The target is a bacterial toxin of the RelE/ParE family, from a type II toxin-antitoxin system.

Target sequence: MRLQVLFEPEARDELRAARDWYEDAQPGLGEDLIVEVETTIERIVRWPELAPRLLVPERSRPVRRAPLRRFPFGLVYVVIEDTLWVLAVAHSRRRPYYWRDCLSP

Starting binder: NKYKKKLEKIVDEFFDKWDAVESEEDLEKFNEEDLKEFLKKLRKLVKKILDASDDDDDEDDKDIKELIEESKDNVDLGVEVAFYAIYVLLYKLQ

This is the structural model for those sequences.
């Protein structure tokens, strides 16, 4: 059985922005990013526990980050029931857990 | 730069193991052994790179040192810190 994959709106916007930036830098590079995101999603759909967990102790479900091979990005995701939710497409040169500030009370 | 090539080799080795997971046994080995080996190799190389730096006041270098120390006992956090350090240092070594 295969997990359904959905992107949160912010993650979709982050991916679109990254794709457009790389495509402007070099034709075809934005498409290479999309292919790598799809490949990474295939890995984590098959092996949801492959990627390391992010430390978010207030959550009932583990949040994980899957790094991309060729691009300085990671997919932040959580599995809820039969759905893999991509929460963020996060740049690797950001200090770890920069997105946690949006979750703090 | 020789450090850049060494960093890239460590990243390639990580993803070769990542891509090689085909079974629950492979997943267990990756999580139990391969991640720890990756972290050991990376931390040793990062230490060498930072020791070779002649800028004691570099904020990125200080941040990396602090994060490595804070993450030394947590494999999941260690991997996050490792990729952060890798990409910060790769940018600097261009």
């Amino acid at each position: 059985m295969r997990l359904q994959v959905l992107f949160e709106p912010e993650a979709r916007d982050e991916l679109r922005a990254a794709r457009d930036w790389y495509e402007d830098a070099q034709p075809g590079l934005g498409e290479d990013l999309i292919v790598e995101v799809e490949t990474t999603i295939e890995r984590i759909v098959r092996w949801p526990e492959l990627a390391p967990r992010l430390l978010v102790p207030e959550r009932s479900r583990p949040v994980r980050r899957a790094p991309l091979r060729r691009f300085p990005f990671g997919l932040v995701y959580v599995v809820i029931e039969d759905t893999l939710w991509v929460l963020a497409v996060a740049h690797s040169r950001r200090r770890p857990y920069y997105w946690r500030d949006c979750l703090s009370p | 730069n020789k450090y850049k090539k060494k960093l890239e080799k460590i990243v390639d080795e990580f993803f070769d193991k990542w891509d090689a997971v085909e079974s629950e046994e492979d997943l267990e080995k990756f999580n139990e052994e391969d991640l720890k080996e990756f972290l050991k190799k990376l931390r040793k190389l990062v230490k060498k790179i930072l020791d070779a730096s002649d800028d004691d006041d570099d904020e990125d270098d200080k941040d990396i040192k602090e994060l490595i120390e804070e993450s030394k006992d947590n494999v999941d956090l260690g991997v996050e810190v490792a990729f952060y350090a890798i990409y910060v240092l790769l940018y600097k070594l261009q």

All structures here are predictions, and each effect on binding is computed from them, not measured.

What happens when the binder's second helix receives the mutation E24→I?

Result: Predicted affinity decreases sharply. E24 lies against target W47, whereas the isoleucine candidate cannot be placed reliably on the target. A hydrophobic residue might seem a natural partner for tryptophan, but a branched side chain may fit poorly at the start of this helix.

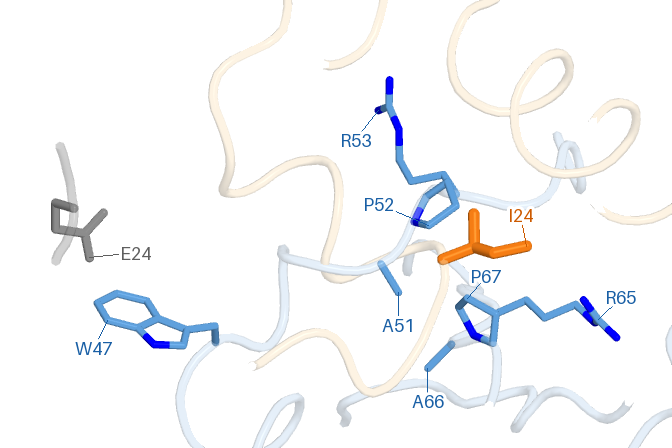
E24→I laid onto the earlier pose near target W47, with the old side chain gray, the new one orange and target residues blue. Here and below, any dashes link polar atoms that lie close in one sampled model; some don't hold up in repeat predictions, and the text doesn't count them.

How does E80→I, in the binder's fourth helix, affect the complex?

Result: It is expected to help. The glutamate only grazes target L54, P96 and Y97, while isoleucine settles against P52, L54, R65 and P96. This largely nonpolar patch probably suits a hydrocarbon better than a charge. Elsewhere, binder D19 gains a salt bridge to target R43, and binder W18 loses its backbone hydrogen bond to that residue. I80 is carried forward.

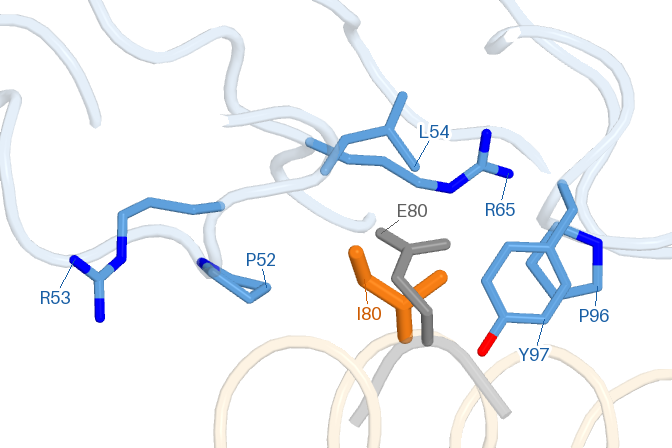
E80→I with target P52, L54, R65 and P96.

What follows from W18→Y in the binder's first helix?

Result: The mutation is predicted to be very damaging. W18 rests on target R43, L50 and A51, and with tyrosine the model finds no dependable binding arrangement. The smaller, single ring probably covers too little of this surface.

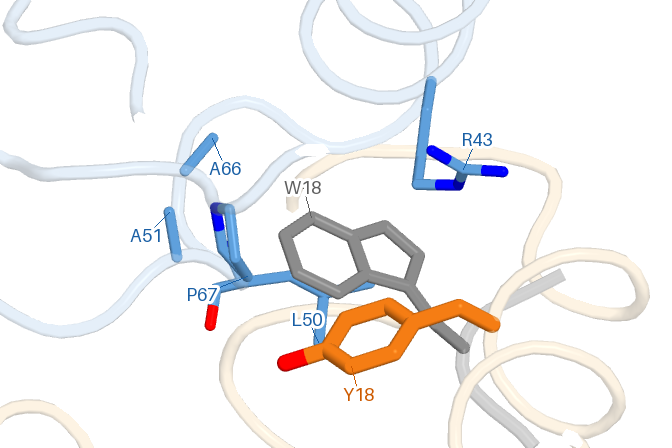
W18→Y superimposed on the earlier pose, beside target R43, L50 and A51.

In the same helix, what is the effect of F15→G?

Result: This is expected to hurt badly. The phenylalanine ring contacts target R43, P67, L68 and R69, while the glycine candidate's position on the target is uncertain. Glycine removes the whole side chain and tends to destabilize helices, so either effect could contribute.

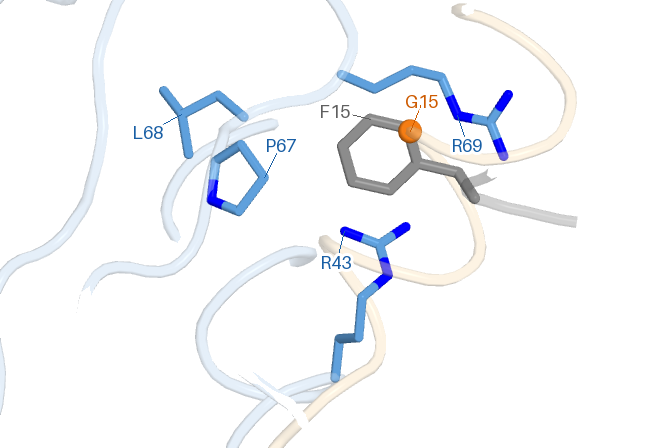
F15→G laid over the earlier pose, with target R43, P67, L68 and R69.

How does a candidate fare with E22→Y, in the loop after the binder's first helix?

Result: Predicted affinity falls steeply, and no trustworthy complex emerges. In the best design so far, E22 only brushes target R46 and W47, so its contacts do little to explain the drop. It does form a salt bridge with R46 in the starting model, suggesting that negative charge is useful here.

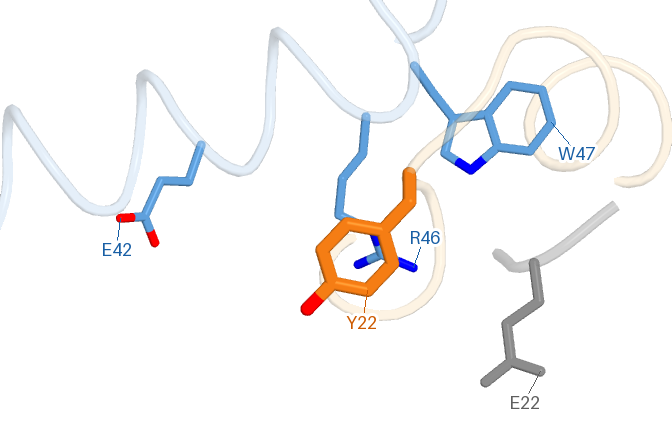
E22→Y overlaid on the earlier pose, near target R46 and W47.

What does S23→W do at the next position in that loop?

Result: It is predicted to be highly harmful. Serine makes only glancing contact with target W47, and the tryptophan candidate has no reliable placement. One possible reason is that the loop needs a small polar residue to lead into the second helix.

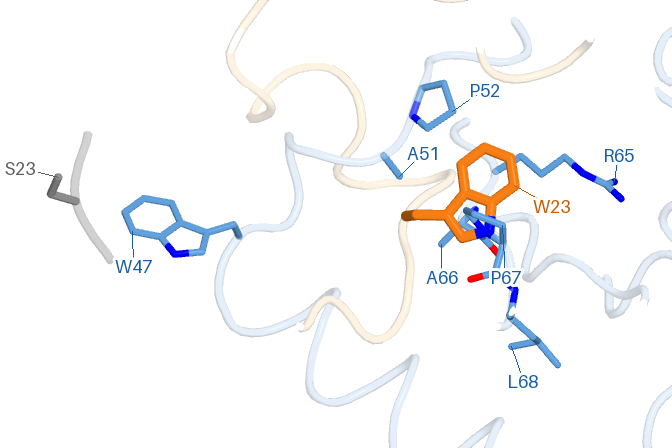
S23→W set onto the earlier pose, with target W47 and nearby residues.

What comes of F15→W in the binder's first helix?

Result: Predicted affinity increases. Tryptophan keeps the contacts with target P67, L68 and R69, though not R43. Binder W18 and V21 regain backbone hydrogen bonds to target R43, while the salt bridges from binder D12 to R69 and from D19 to R43 disappear. Taken with the glycine result, this suggests that the site rewards a broad aromatic face. W15 joins I80 in the best design so far.

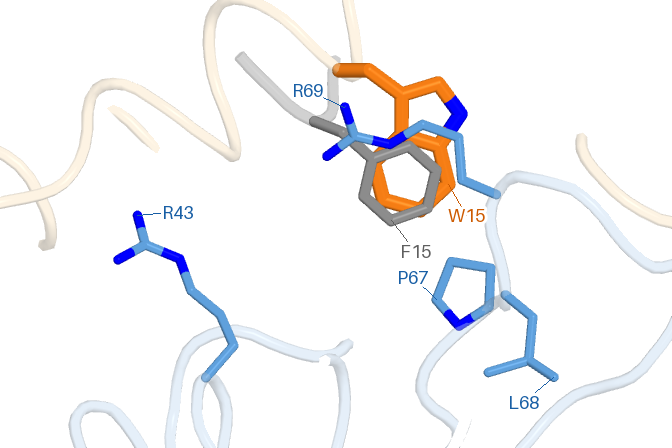
F15→W beside target R43, P67, L68 and R69.

How does binding respond to Y91→D, near the end of the binder's fourth helix?

Result: The mutation is predicted to be tolerated, with essentially no change. Y91 has no consistent partner in the best design so far, and aspartate forms a salt bridge with target R93. Such a pair may gain little if water competes for both charges. Y91 stays.

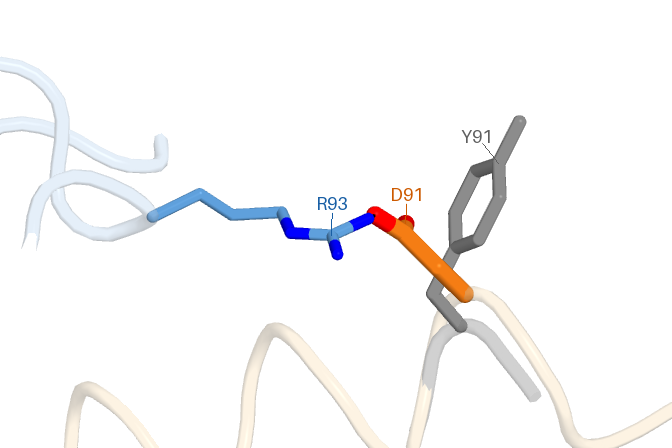
Y91→D next to target R93.

What does E70→L do in the binder's third helix?

Result: It is predicted to be advantageous. Glutamate makes no lasting contact, whereas leucine meets L103 in a target helix, plausibly extending the hydrophobic interface. Binder D76 also recovers a hydrogen bond to the backbone of target R53, although some packing on target L54, P96 and Y97 is lost. L70 is kept along with W15 and I80.

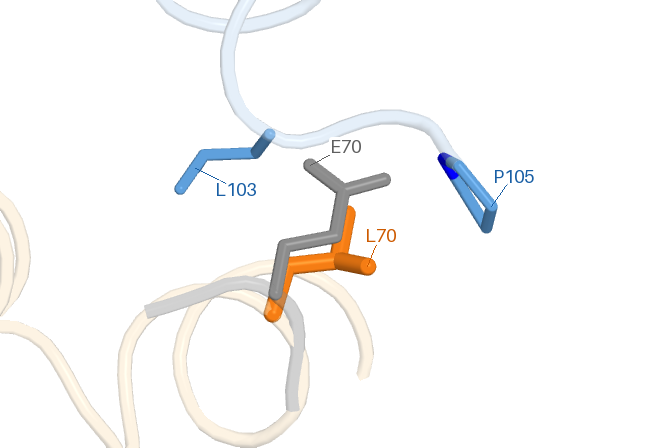
E70→L with target L103 and P105.

What is the outcome of V21→W, in the loop between the binder's first two helices?

Result: A large decrease in affinity is predicted. V21 nestles against target W47 and L50 and makes backbone hydrogen bonds with R43 and W47. With tryptophan, the model cannot settle on a complex, perhaps because the bulky ring prevents this close approach.

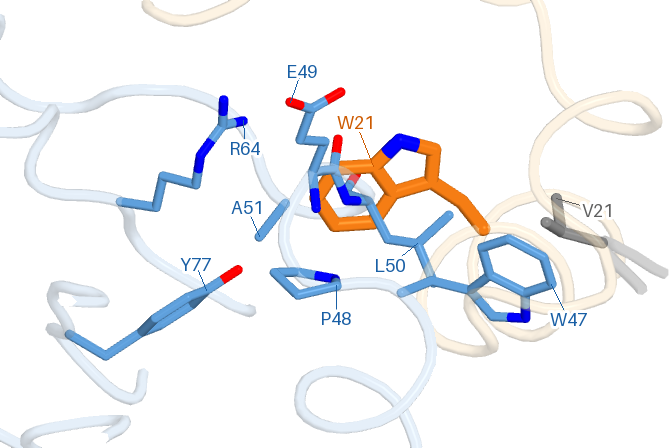
V21→W superimposed on the earlier pose, near target W47 and L50.

How does F14→V, in the binder's first helix, turn out?

Result: It is expected to hurt considerably, and the candidate's binding position is in doubt. F14 makes only marginal contact with target P67, too little to explain the loss. The ring may support the binder's own fold, and valine is also less suited to helices.

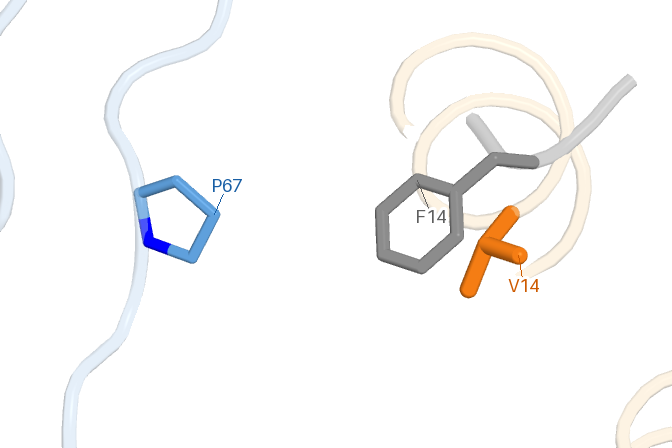
F14→V near target P67.

What happens with F83→Y in the binder's fourth helix?

Result: Predicted affinity decreases. Both rings lie against P67 in a target strand, and the candidate even adds packing from binder L27 to W47 and from Y84 to P96. These contacts do not account for the decline, though the added hydroxyl may be unwelcome in a nonpolar spot.

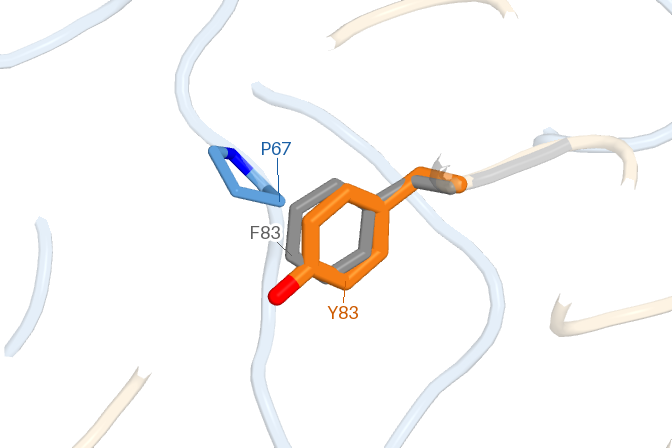
F83→Y against target P67.

What does W18→Y do now that the binder also carries W15 and L70?

Result: Once again it is predicted to be strongly damaging. Tyrosine retains the backbone hydrogen bond to target R43 and the packing on R43 and L50, but loses tryptophan's contacts with A51 and P67. This supports the inference that the larger ring system is needed to span the site.

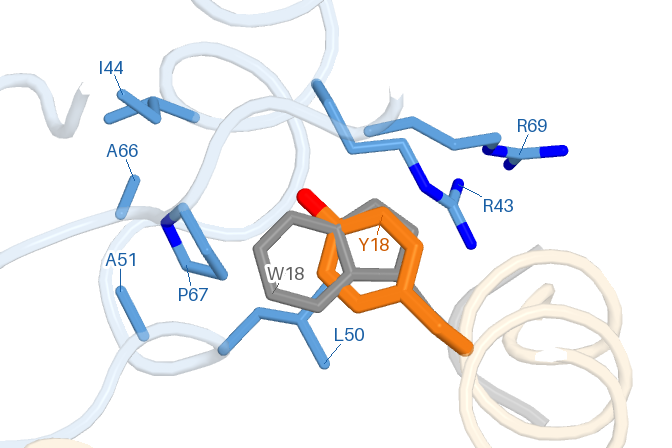
W18→Y among target R43, L50, A51 and P67.

How does the binder fare with D76→T in its fourth helix?

Result: The mutation is expected to hurt severely. D76 sits against target P52 and R53, engaging R53 through both a salt bridge and a hydrogen bond to its backbone. The threonine candidate yields no convincing complex, probably because a neutral hydroxyl cannot replace the carboxylate in that dual role.

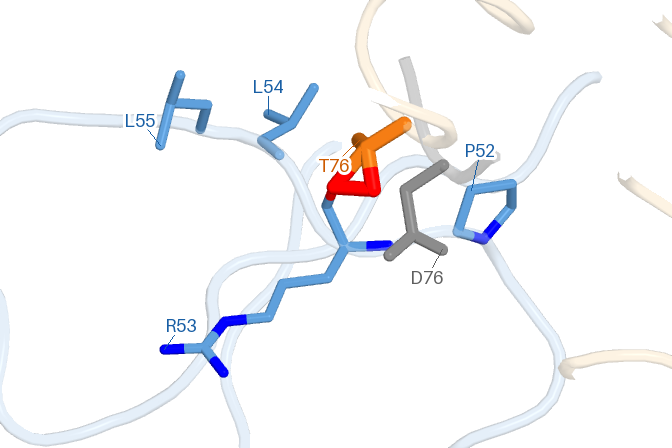
D76→T beside target P52, R53 and L54.

What is the effect of L27→F in the binder's second helix?

Result: Predicted affinity drops substantially. Phenylalanine keeps leucine's contacts with target E49 and L50 and adds W47. However, binder N31 and D76 lose their hydrogen bonds to the backbone of target E49 and R53, and binder D60 loses its salt bridge to R93. The larger ring may shift the binder out of alignment.

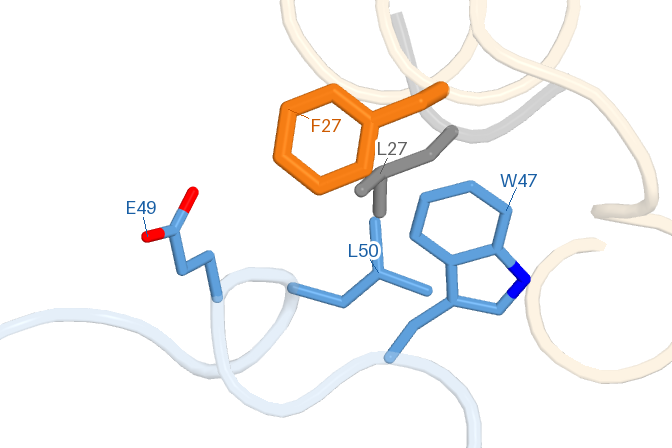
L27→F with target W47, E49 and L50.

One turn along that helix, what follows from F30→N?

Result: This is predicted to be very harmful. F30 leans on target L50, while asparagine has no persistent target contact. The hydrogen bonds from binder N31 and D76 to the target backbone disappear here too. A small polar side chain probably leaves L50 poorly covered and loosens the surrounding fit.

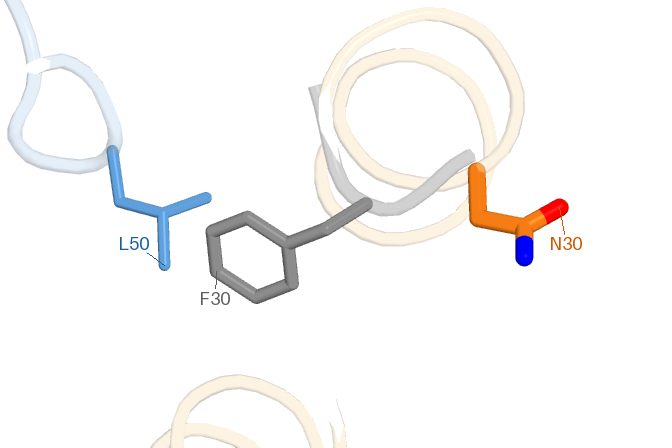
F30→N near target L50.

How does L27→V, also in the binder's second helix, affect binding?

Result: It is expected to hurt, though less than phenylalanine does. Valine touches target W47 in place of E49 and L50, and binder V21 loses its backbone hydrogen bond to W47. Since both a larger and a smaller hydrophobic residue do worse, leucine's particular size and shape seem to matter.

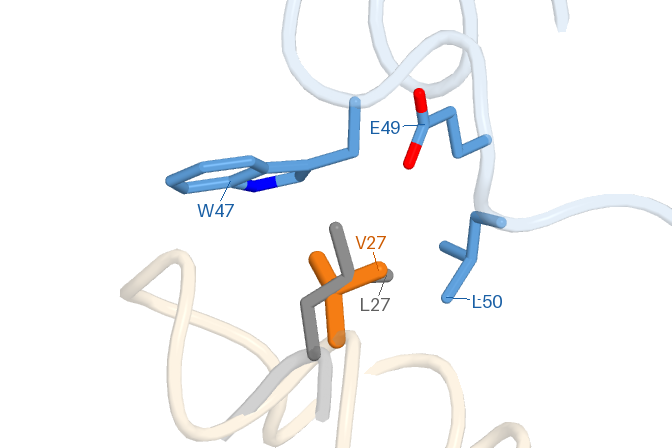
L27→V with target W47, E49 and L50.

The best design overall carries F15→W, E70→L and E80→I. Its modelled interface is confident, and its predicted binding is much better than that of the starting binder.

Final binder: NKYKKKLEKIVDEFWDKWDAVESEEDLEKFNEEDLKEFLKKLRKLVKKILDASDDDDDEDDKDIKELIELSKDNVDLGVIVAFYAIYVLLYKLQ

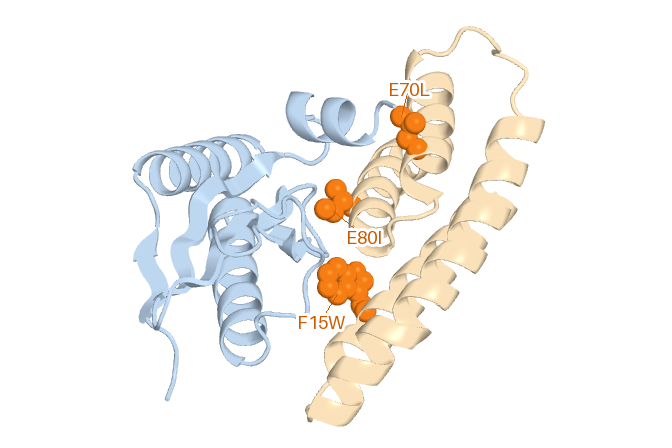
The whole final complex, with the target pale blue, the binder pale orange and the side chains that differ from the start as orange spheres.

Against this target, the predictions favor closely fitted hydrophobic side chains along the loop from W47 to L54 and around P67. Tryptophan is preferred at binder position 15, against target P67, L68 and R69, and at position 18, spanning R43, L50, A51 and P67. Binder V21, L27 and F30 gather around target L50, and F83 covers P67. Aliphatic residues do better than glutamate at position 80, facing target P52 and L54, and at position 70, facing L103.

The models also pair acidic residues with the target's arginines, notably binder D76 with R53 and E22 with R43 and R46. An extra salt bridge from position 91 brings no predicted benefit. The changes to avoid are shrinking the aromatics at binder positions 14, 15, 18 and 30, adding a hydroxyl to F83, resizing L27, removing the charge of D76, and putting bulky or branched hydrophobic replacements into positions 21 to 24.